Fitting a nanobody to the helical face of a core-binding domain

How does a binder cover an oily patch on a set of helices while accommodating the polar side chains around it? That was the problem posed by our target, a core-binding (CB) domain-containing protein from Eubacteriales, whose site mixed leucines and isoleucines with glutamine, asparagine, tyrosine and lysine. Every structure and binding effect here was computed, and none was measured.

The target sequence was: MSQVNVKKRGTKWQYVFEGAKIDGKRKRITKSGFRTKKEALEAGVAALAEYNNAGAHFEPSEISVSDYMDYWYKNYTLTNCKYNTQQGYGRIIKNHIKPAIGLYKLKSLTPSILQEFINGKYKSGYSKNYLINMITVLSGSLK

The starting nanobody was: DVQLQASGGGSVQAGGSLRLSCVASQNISGFLLLGWYRQVPGSQRERVALIILKNPDYAGSVEGRFTISRDNAKNSIYLQMNNLKPEDSAVYYCRAIVFGDYWGQGTQVTVSS

The two are predicted to dock like this:
Amino acid sequence: MSQVNVKKRGTKWQYVFEGAKIDGKRKRITKSGFRTKKEALEAGVAALAEYNNAGAHFEPSEISVSDYMDYWYKNYTLTNCKYNTQQGYGRIIKNHIKPAIGLYKLKSLTPSILQEFINGKYKSGYSKNYLINMITVLSGSLK
Amino acid sequence: DVQLQASGGGSVQAGGSLRLSCVASQNISGFLLLGWYRQVPGSQRERVALIILKNPDYAGSVEGRFTISRDNAKNSIYLQMNNLKPEDSAVYYCRAIVFGDYWGQGTQVTVSS
Repeated sequence: MSQVNVKKRGTKWQYVFEGAKIDGKRKRITKSGFRTKKEALEAGVAALAEYNNAGAHFEPSEISVSDYMDYWYKNYTLTNCKYNTQQGYGRIIKNHIKPAIGLYKLKSLTPSILQEFINGKYKSGYSKNYLINMITVLSGSLK
Repeated sequence: DVQLQASGGGSVQAGGSLRLSCVASQNISGFLLLGWYRQVPGSQRERVALIILKNPDYAGSVEGRFTISRDNAKNSIYLQMNNLKPEDSAVYYCRAIVFGDYWGQGTQVTVSS
């Protein structure tokens, strides 16, 4: 879908267009807060043109670690792990992985980056069992 | 894939020593976790000794008697087992984690009274 749509949100306007598929589903790209329908449409057309030219913002090779971990948690952890494991992995992703390395592009991860992440947690005083759990989440998701 | 080949098991009298080796099919310097687990038939594998990055960690039952080490140049990890006891008898498995979780085939250790 390469068409920009606009709709009214309260007293302001929003543009919407569909991006590339991520995890089998098309993602909608939206921005709100425009004062007029014309402003929203003009902004949406410009954004769609930038999206098509850049391409890299939504290519699979450019997916962030943060977005990938959410995908992995939803599609593998919630379907393959017991409840307590789901809770533990979710907290590790939210409190440790995303804040530290979530902004990296997935394709940019290296063993060195992962080693620095775990070393930082070791120096912060986390237990050996908790470090092993963090390592397990990384190895399971990144294989 | 990382392949791990364990060796060095055998039979020994109580109080004796053995040295286990595990050779990886690739460079181990980037690994997050390397180590040894053991299993007695009918039980779950239990942790024996790990290296978390560069930091060794031991189960309480083997601390002071076992020493884990690594040689990155040989892509190998070792377990030096001293003052062995009959309760140390088990199959010993090496484990390595980087972007995946890999296990060796195991090596039998048998300690006689």

Numbering ran sequentially along each chain, without an antibody scheme. At the outset, the binder's CDR1 loop lay against target Gln115 and Ile135, CDR2 reached Tyr122 and Lys128, and CDR3 covered Pro111 and Leu142. Each mutant was made from the best binder so far, which I will call the template.

1. With Leu33 to Met in CDR1 and Leu53 to Phe in CDR2 introduced, the binder's predicted affinity fell. Leu33 had rested on target Ile132 and Ile135, which methionine only grazed. Phe53 kept target Gln115 and Asn119 but missed Ile118, and binder Ile52 came away from target Lys128 and Ile132. Thinner hydrophobic packing was the likely cost, and the starting design remained the template.

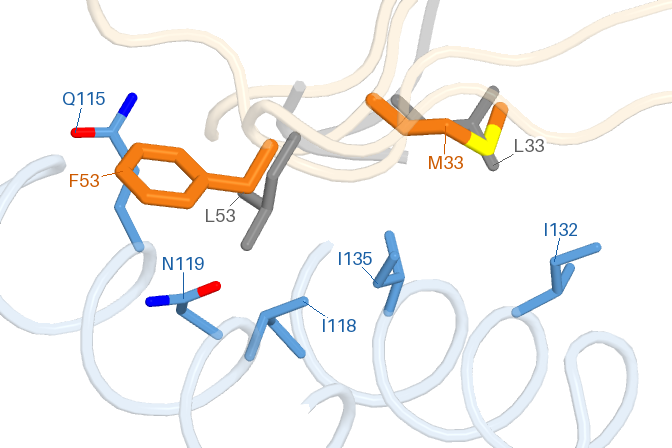
Leu33 to Met and Leu53 to Phe, old side chains gray and new ones orange, with target Gln115, Ile118, Asn119, Ile132 and Ile135 in blue. Only one of the repeated predictions is pictured each time, with dashes for its possible hydrogen bonds; the text follows the consensus of the predictions, so the two can differ.

2. With Asn55 to Tyr in CDR2 and Gly100 to His in CDR3 in place, the binder was predicted to outbind the template. Tyr55 still leaned on target Tyr122 and added a hydrogen bond to Asn119, while His100 met target Lys143, which glycine had scarcely reached. Binder Ile52 gained target Leu131, and binder Pro56 made a backbone hydrogen bond to Lys128. Together these gains apparently outweighed the loss of binder Asp57's salt bridge to Lys128 and binder Phe99's contacts with Leu142 and Lys143. Both edits were carried forward.

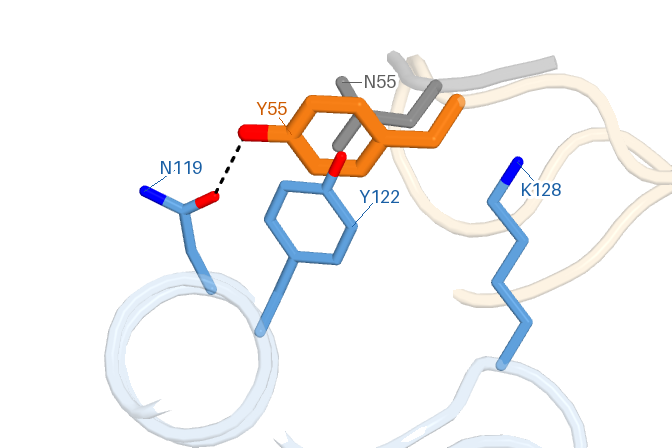
Asn55 to Tyr, with target Asn119, Tyr122 and Lys128.

3. Tyr55 to Ser and Asp57 to Ser, placed in the template, seemed strongly unfavorable to computed binding. Ser55 hydrogen-bonded to target Lys128 but gave up Tyr122 and Asn119, and Ser57 hardly reached the lysine against which aspartate had rested. The serines were probably too short to cover this edge of the site. Neither was kept.

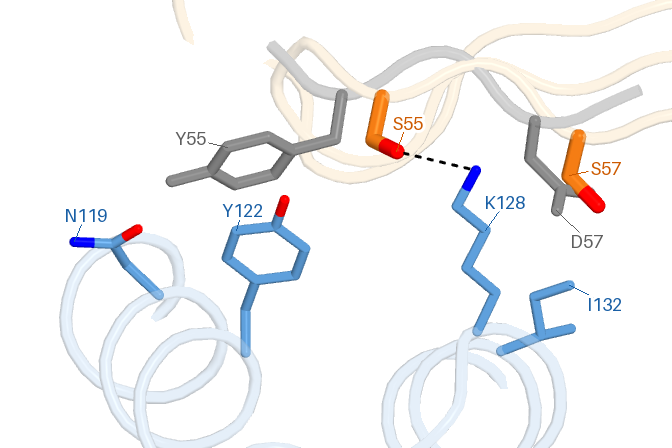
Tyr55 to Ser and Asp57 to Ser, with target Asn119, Tyr122 and Lys128.

4. With Leu53 to Arg and Tyr55 to His introduced, modelled affinity fell sharply. Arg53 still touched target Gln115 and Ile118 and hydrogen-bonded to Asn119, while His55 bonded to target Tyr122 instead of Asn119. Those contacts did not explain the drop, though placing a charge beside an isoleucine may have carried a desolvation cost. The template stood.

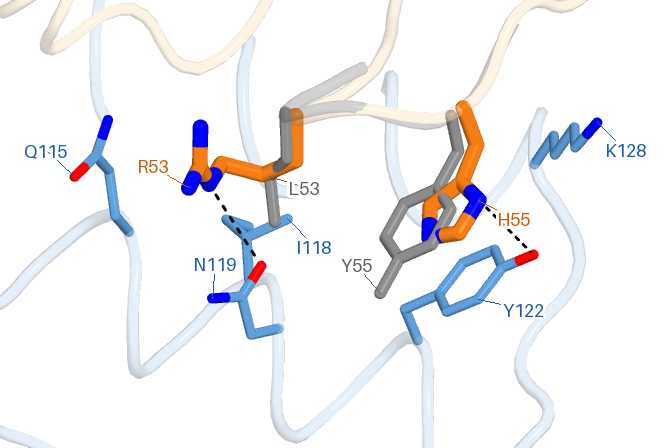
Leu53 to Arg and Tyr55 to His, with target Gln115, Ile118, Asn119 and Tyr122.

5. With Phe31 to Leu in CDR1 and Leu53 to Met in place, the binder was expected to fall far short of the template. The backbone hydrogen bonds from binder positions 29 and 31 to target Gln115 disappeared. Met53 kept target Gln115 and Ile118 but lost Asn119, as did binder Tyr55. Perhaps the phenylalanine had helped shape CDR1, although the two edits could not be separated. Both were dropped.

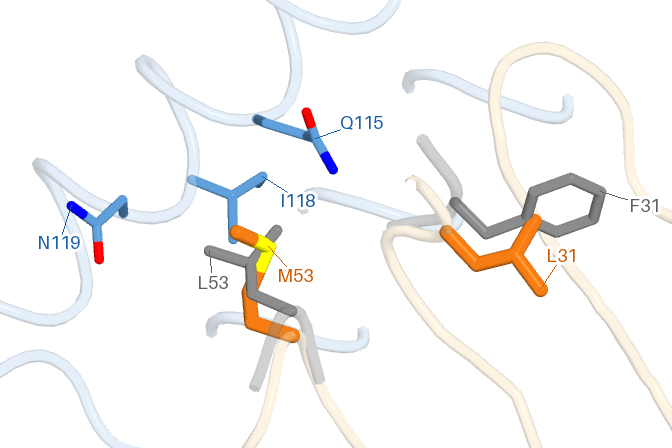
Phe31 to Leu and Leu53 to Met, with target Gln115, Ile118 and Asn119.

6. Leu32 to Arg in CDR1 and Asp57 to Glu seemed highly unfavorable to predicted binding, and this mutant could not be placed reliably on the target. Leu32 had nestled among target Leu114, Gln115 and Ile135, and Asp57 against Lys128. A charge in leucine's largely nonpolar niche was a plausible culprit, but there were no trustworthy new contacts to check. Neither edit survived.

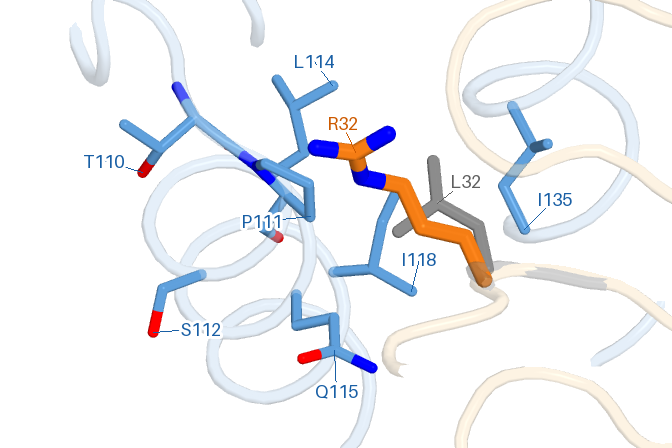
Leu32 to Arg, overlaid on the template's pose, with target Leu114, Gln115, Ile118 and Ile135.

7. With Ile52 to Val and Pro56 to Glu introduced into CDR2, computed affinity dropped steeply. Isoleucine had spanned target Lys128, Leu131 and Ile132, whereas valine, one carbon smaller, reached only Ile132. Glu56 preserved the backbone bond to target Lys128, but binder Ser29 and Phe31 lost theirs to Gln115. Reduced packing and the loss of proline's stiffness may both have contributed. The template was unchanged.

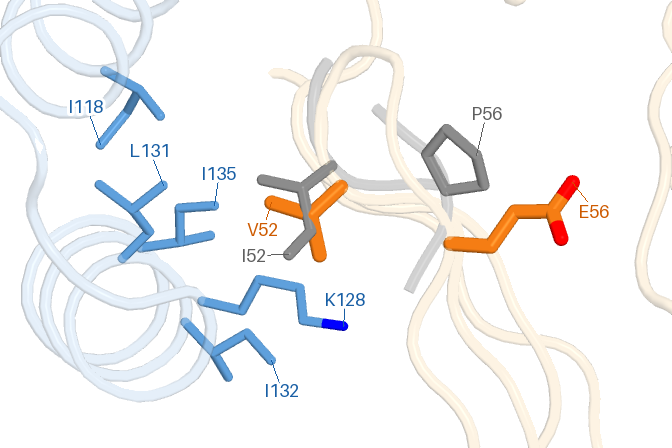
Ile52 to Val and Pro56 to Glu, with target Lys128, Leu131 and Ile132.

8. With Tyr55 to Glu and, in CDR3, Phe99 to Val in place, the binder was predicted to underperform the template badly. Glu55 lost the bond to target Asn119 and merely brushed Tyr122 and Lys128. Val99 held target Pro111 and Leu114 and gained Leu142, but surrendered Leu109 and Thr110. Binder Ser29 and Phe31 again let go of Gln115. Removing both rings probably left too much surface uncovered, and the edits were discarded.

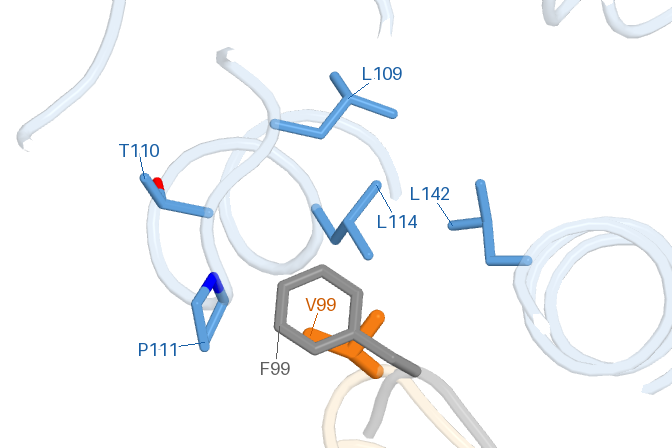
Phe99 to Val, with target Leu109, Thr110, Pro111, Leu114 and Leu142.

9. Ile52 to Trp and, in CDR3, Ile97 to Tyr appeared very damaging to modelled binding, and no dependable arrangement of the complex emerged. Ile52 had sat against target Lys128, Leu131 and Ile132, and Ile97 against Ile135. Bulky, rigid rings may not have fitted there, though that remained a guess. The template kept both isoleucines.

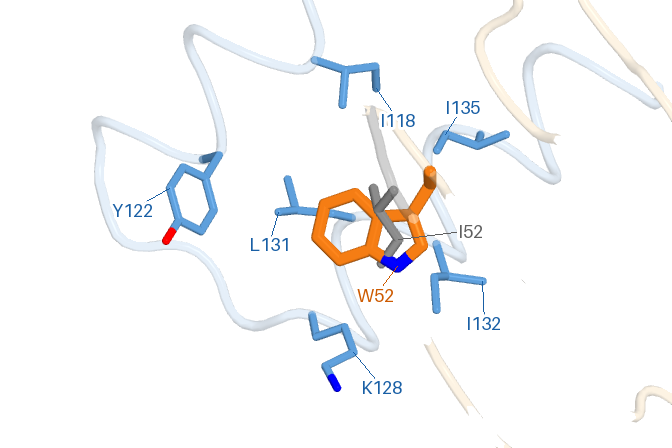
Ile52 to Trp, with target Lys128, Leu131, Ile132 and Ile135.

10. With Tyr55 to Phe and Asp57 to Trp introduced, predicted affinity plunged. Phe55 stayed on target Tyr122 but had no hydroxyl to offer Asn119. Trp57 lay against target Lys128, as aspartate had, but without the complementary charge. Either polar loss might have mattered, and extra packing by binder Arg47, Ile97 and Phe99 did not compensate. This mutant was set aside.

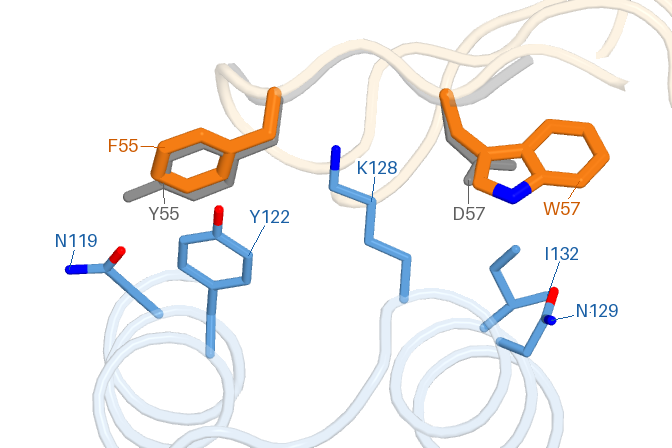
Tyr55 to Phe and Asp57 to Trp, with target Asn119, Tyr122 and Lys128.

11. With Val98 to Leu and His100 to Gly in place in CDR3, the binder was expected to outbind the template. Leu98 rested on target Pro111, just as valine had. The restored glycine gave up most of its contact with target Lys143, but binder Phe99 recovered both its packing against Leu142 and its main-chain hydrogen bond with Lys143. Glycine's flexibility may have let the loop settle, although leucine could have helped too. Both edits entered the template.

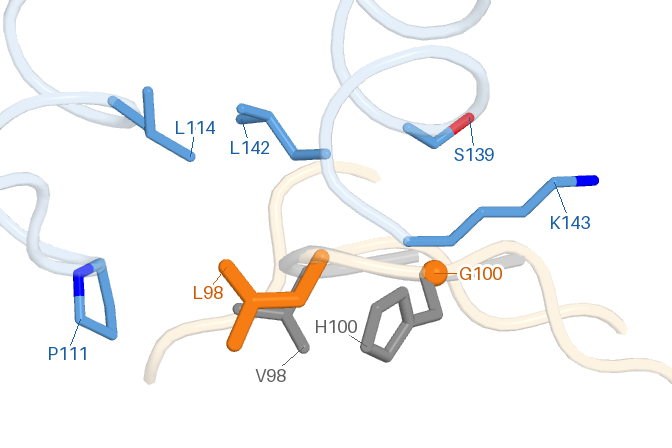
Val98 to Leu and His100 to Gly, with target Pro111, Ser139, Leu142 and Lys143.

12. Leu53 to Phe and, in CDR3, Asp101 to Asn seemed of little consequence for computed binding. Phe53 again kept target Gln115 and Asn119 while missing Ile118, and binder position 101 only skimmed target Ser139 either way. That cast suspicion on Met33 in the first mutant, although the templates and partner edits differed. Neither edit was adopted.

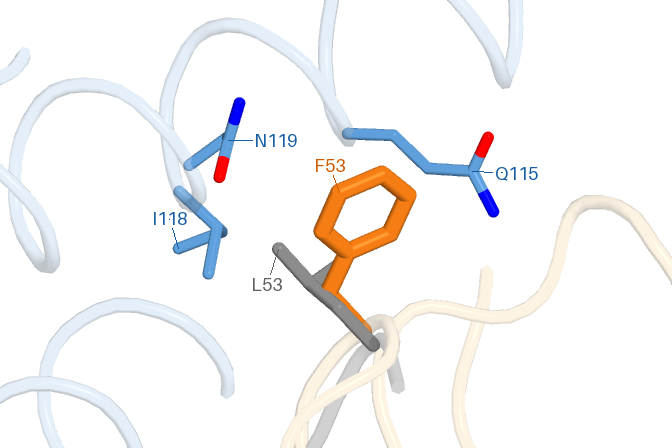
Leu53 to Phe, with target Gln115, Ile118 and Asn119.

13. With Leu53 to Val and Ile97 to Met introduced, modelled affinity rose. Where Ile97 had touched only target Ile135, the longer, flexible methionine also reached Thr136 and Ser139. Binder Leu32 gained target Leu138, and binder Gly100 formed a main-chain hydrogen bond with Ser139. Val53 held target Gln115 and Ile118 but released Asn119, while binder Tyr55 and Pro56 lost their hydrogen bonds. Broader coverage of the helix plausibly outweighed those losses, and the pair went forward together.

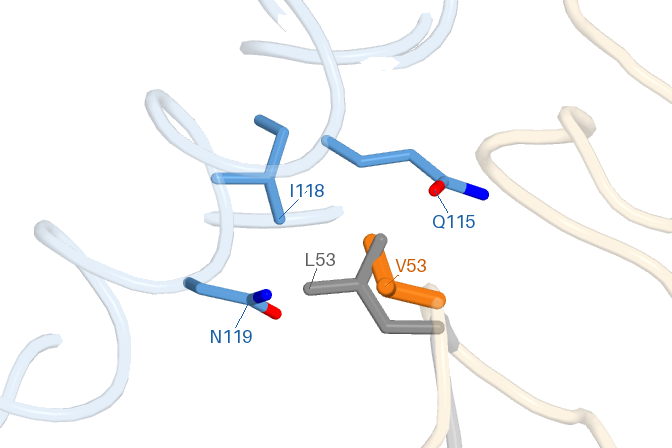
Leu53 to Val, with target Gln115, Ile118 and Asn119.

14. With Gly30 to Gln in CDR1 and Val53 to Ile in place, the binder was predicted roughly to match the template. Gln30 kept the backbone bond to target Gln115 and added contact with Pro111. Ile53 reached target Asn119, and binder Tyr55 bonded to it again, but binder Leu32 lost Leu138. The gains and the loss may have cancelled, and the template stayed as it was.

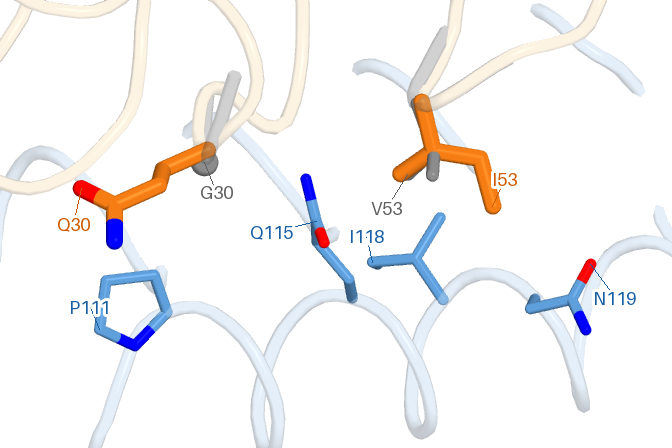
Gly30 to Gln and Val53 to Ile, with target Pro111, Gln115, Ile118 and Asn119.

15. Ser29 to Val in CDR1 and Asp57 to Pro seemed unfavorable to predicted binding. Val29 retained the backbone bond to target Gln115, but Pro57 made no lasting contact where aspartate had met Lys128. Binder Tyr58 picked up that lysine, while binder Ile52 lost target Leu131. Removing the charge or constraining the CDR2 backbone could have been responsible. Neither edit was kept.

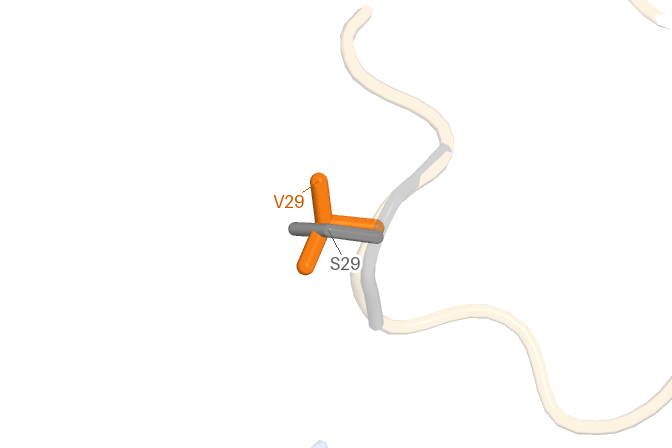
Ser29 to Val, with no target residue near enough to be drawn.

The best design was therefore the thirteenth mutant, predicted to bind far better than the start, with a confidently modelled interface. It carried Leu53 to Val, Asn55 to Tyr, Ile97 to Met and Val98 to Leu.

Its sequence was: DVQLQASGGGSVQAGGSLRLSCVASQNISGFLLLGWYRQVPGSQRERVALIIVKYPDYAGSVEGRFTISRDNAKNSIYLQMNNLKPEDSAVYYCRAMLFGDYWGQGTQVTVSS

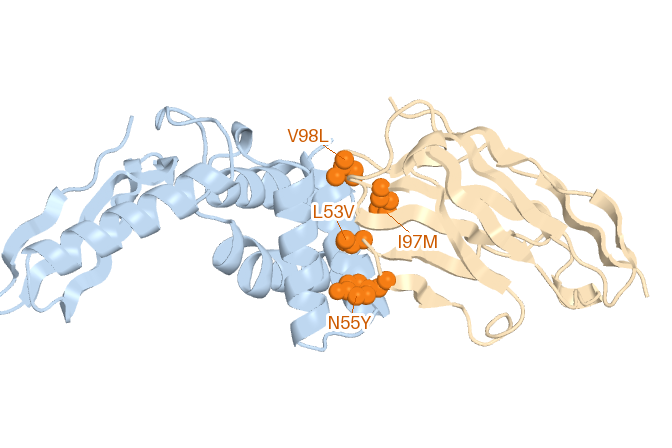
The final complex, target pale blue and binder pale orange, with side chains that differ from the start as orange spheres.

So what did this target want? Edits always came in pairs, so each preference was an inference. The predictions favored an aliphatic center: binder Leu32, Leu33, Leu50, Ile52 and Met97 over the target helix from Leu131 to Ser139, with binder Leu98 on Pro111 and Phe99 on Pro111, Leu114 and Leu142. Binder position 53, facing Gln115 and Ile118, accepted several nonpolar side chains. Around the rim, the predictions favored binder Tyr55 against Tyr122, Asp57 beside Lys128, a flexible Gly100 near Ser139, and a CDR1 backbone positioned to hydrogen-bond with Gln115. They disfavored mutants that put arginine at binder position 32 or 53, crowded 52 and 97 with large rings, trimmed Phe31, Ile52 or Phe99, or replaced Tyr55 or Asp57.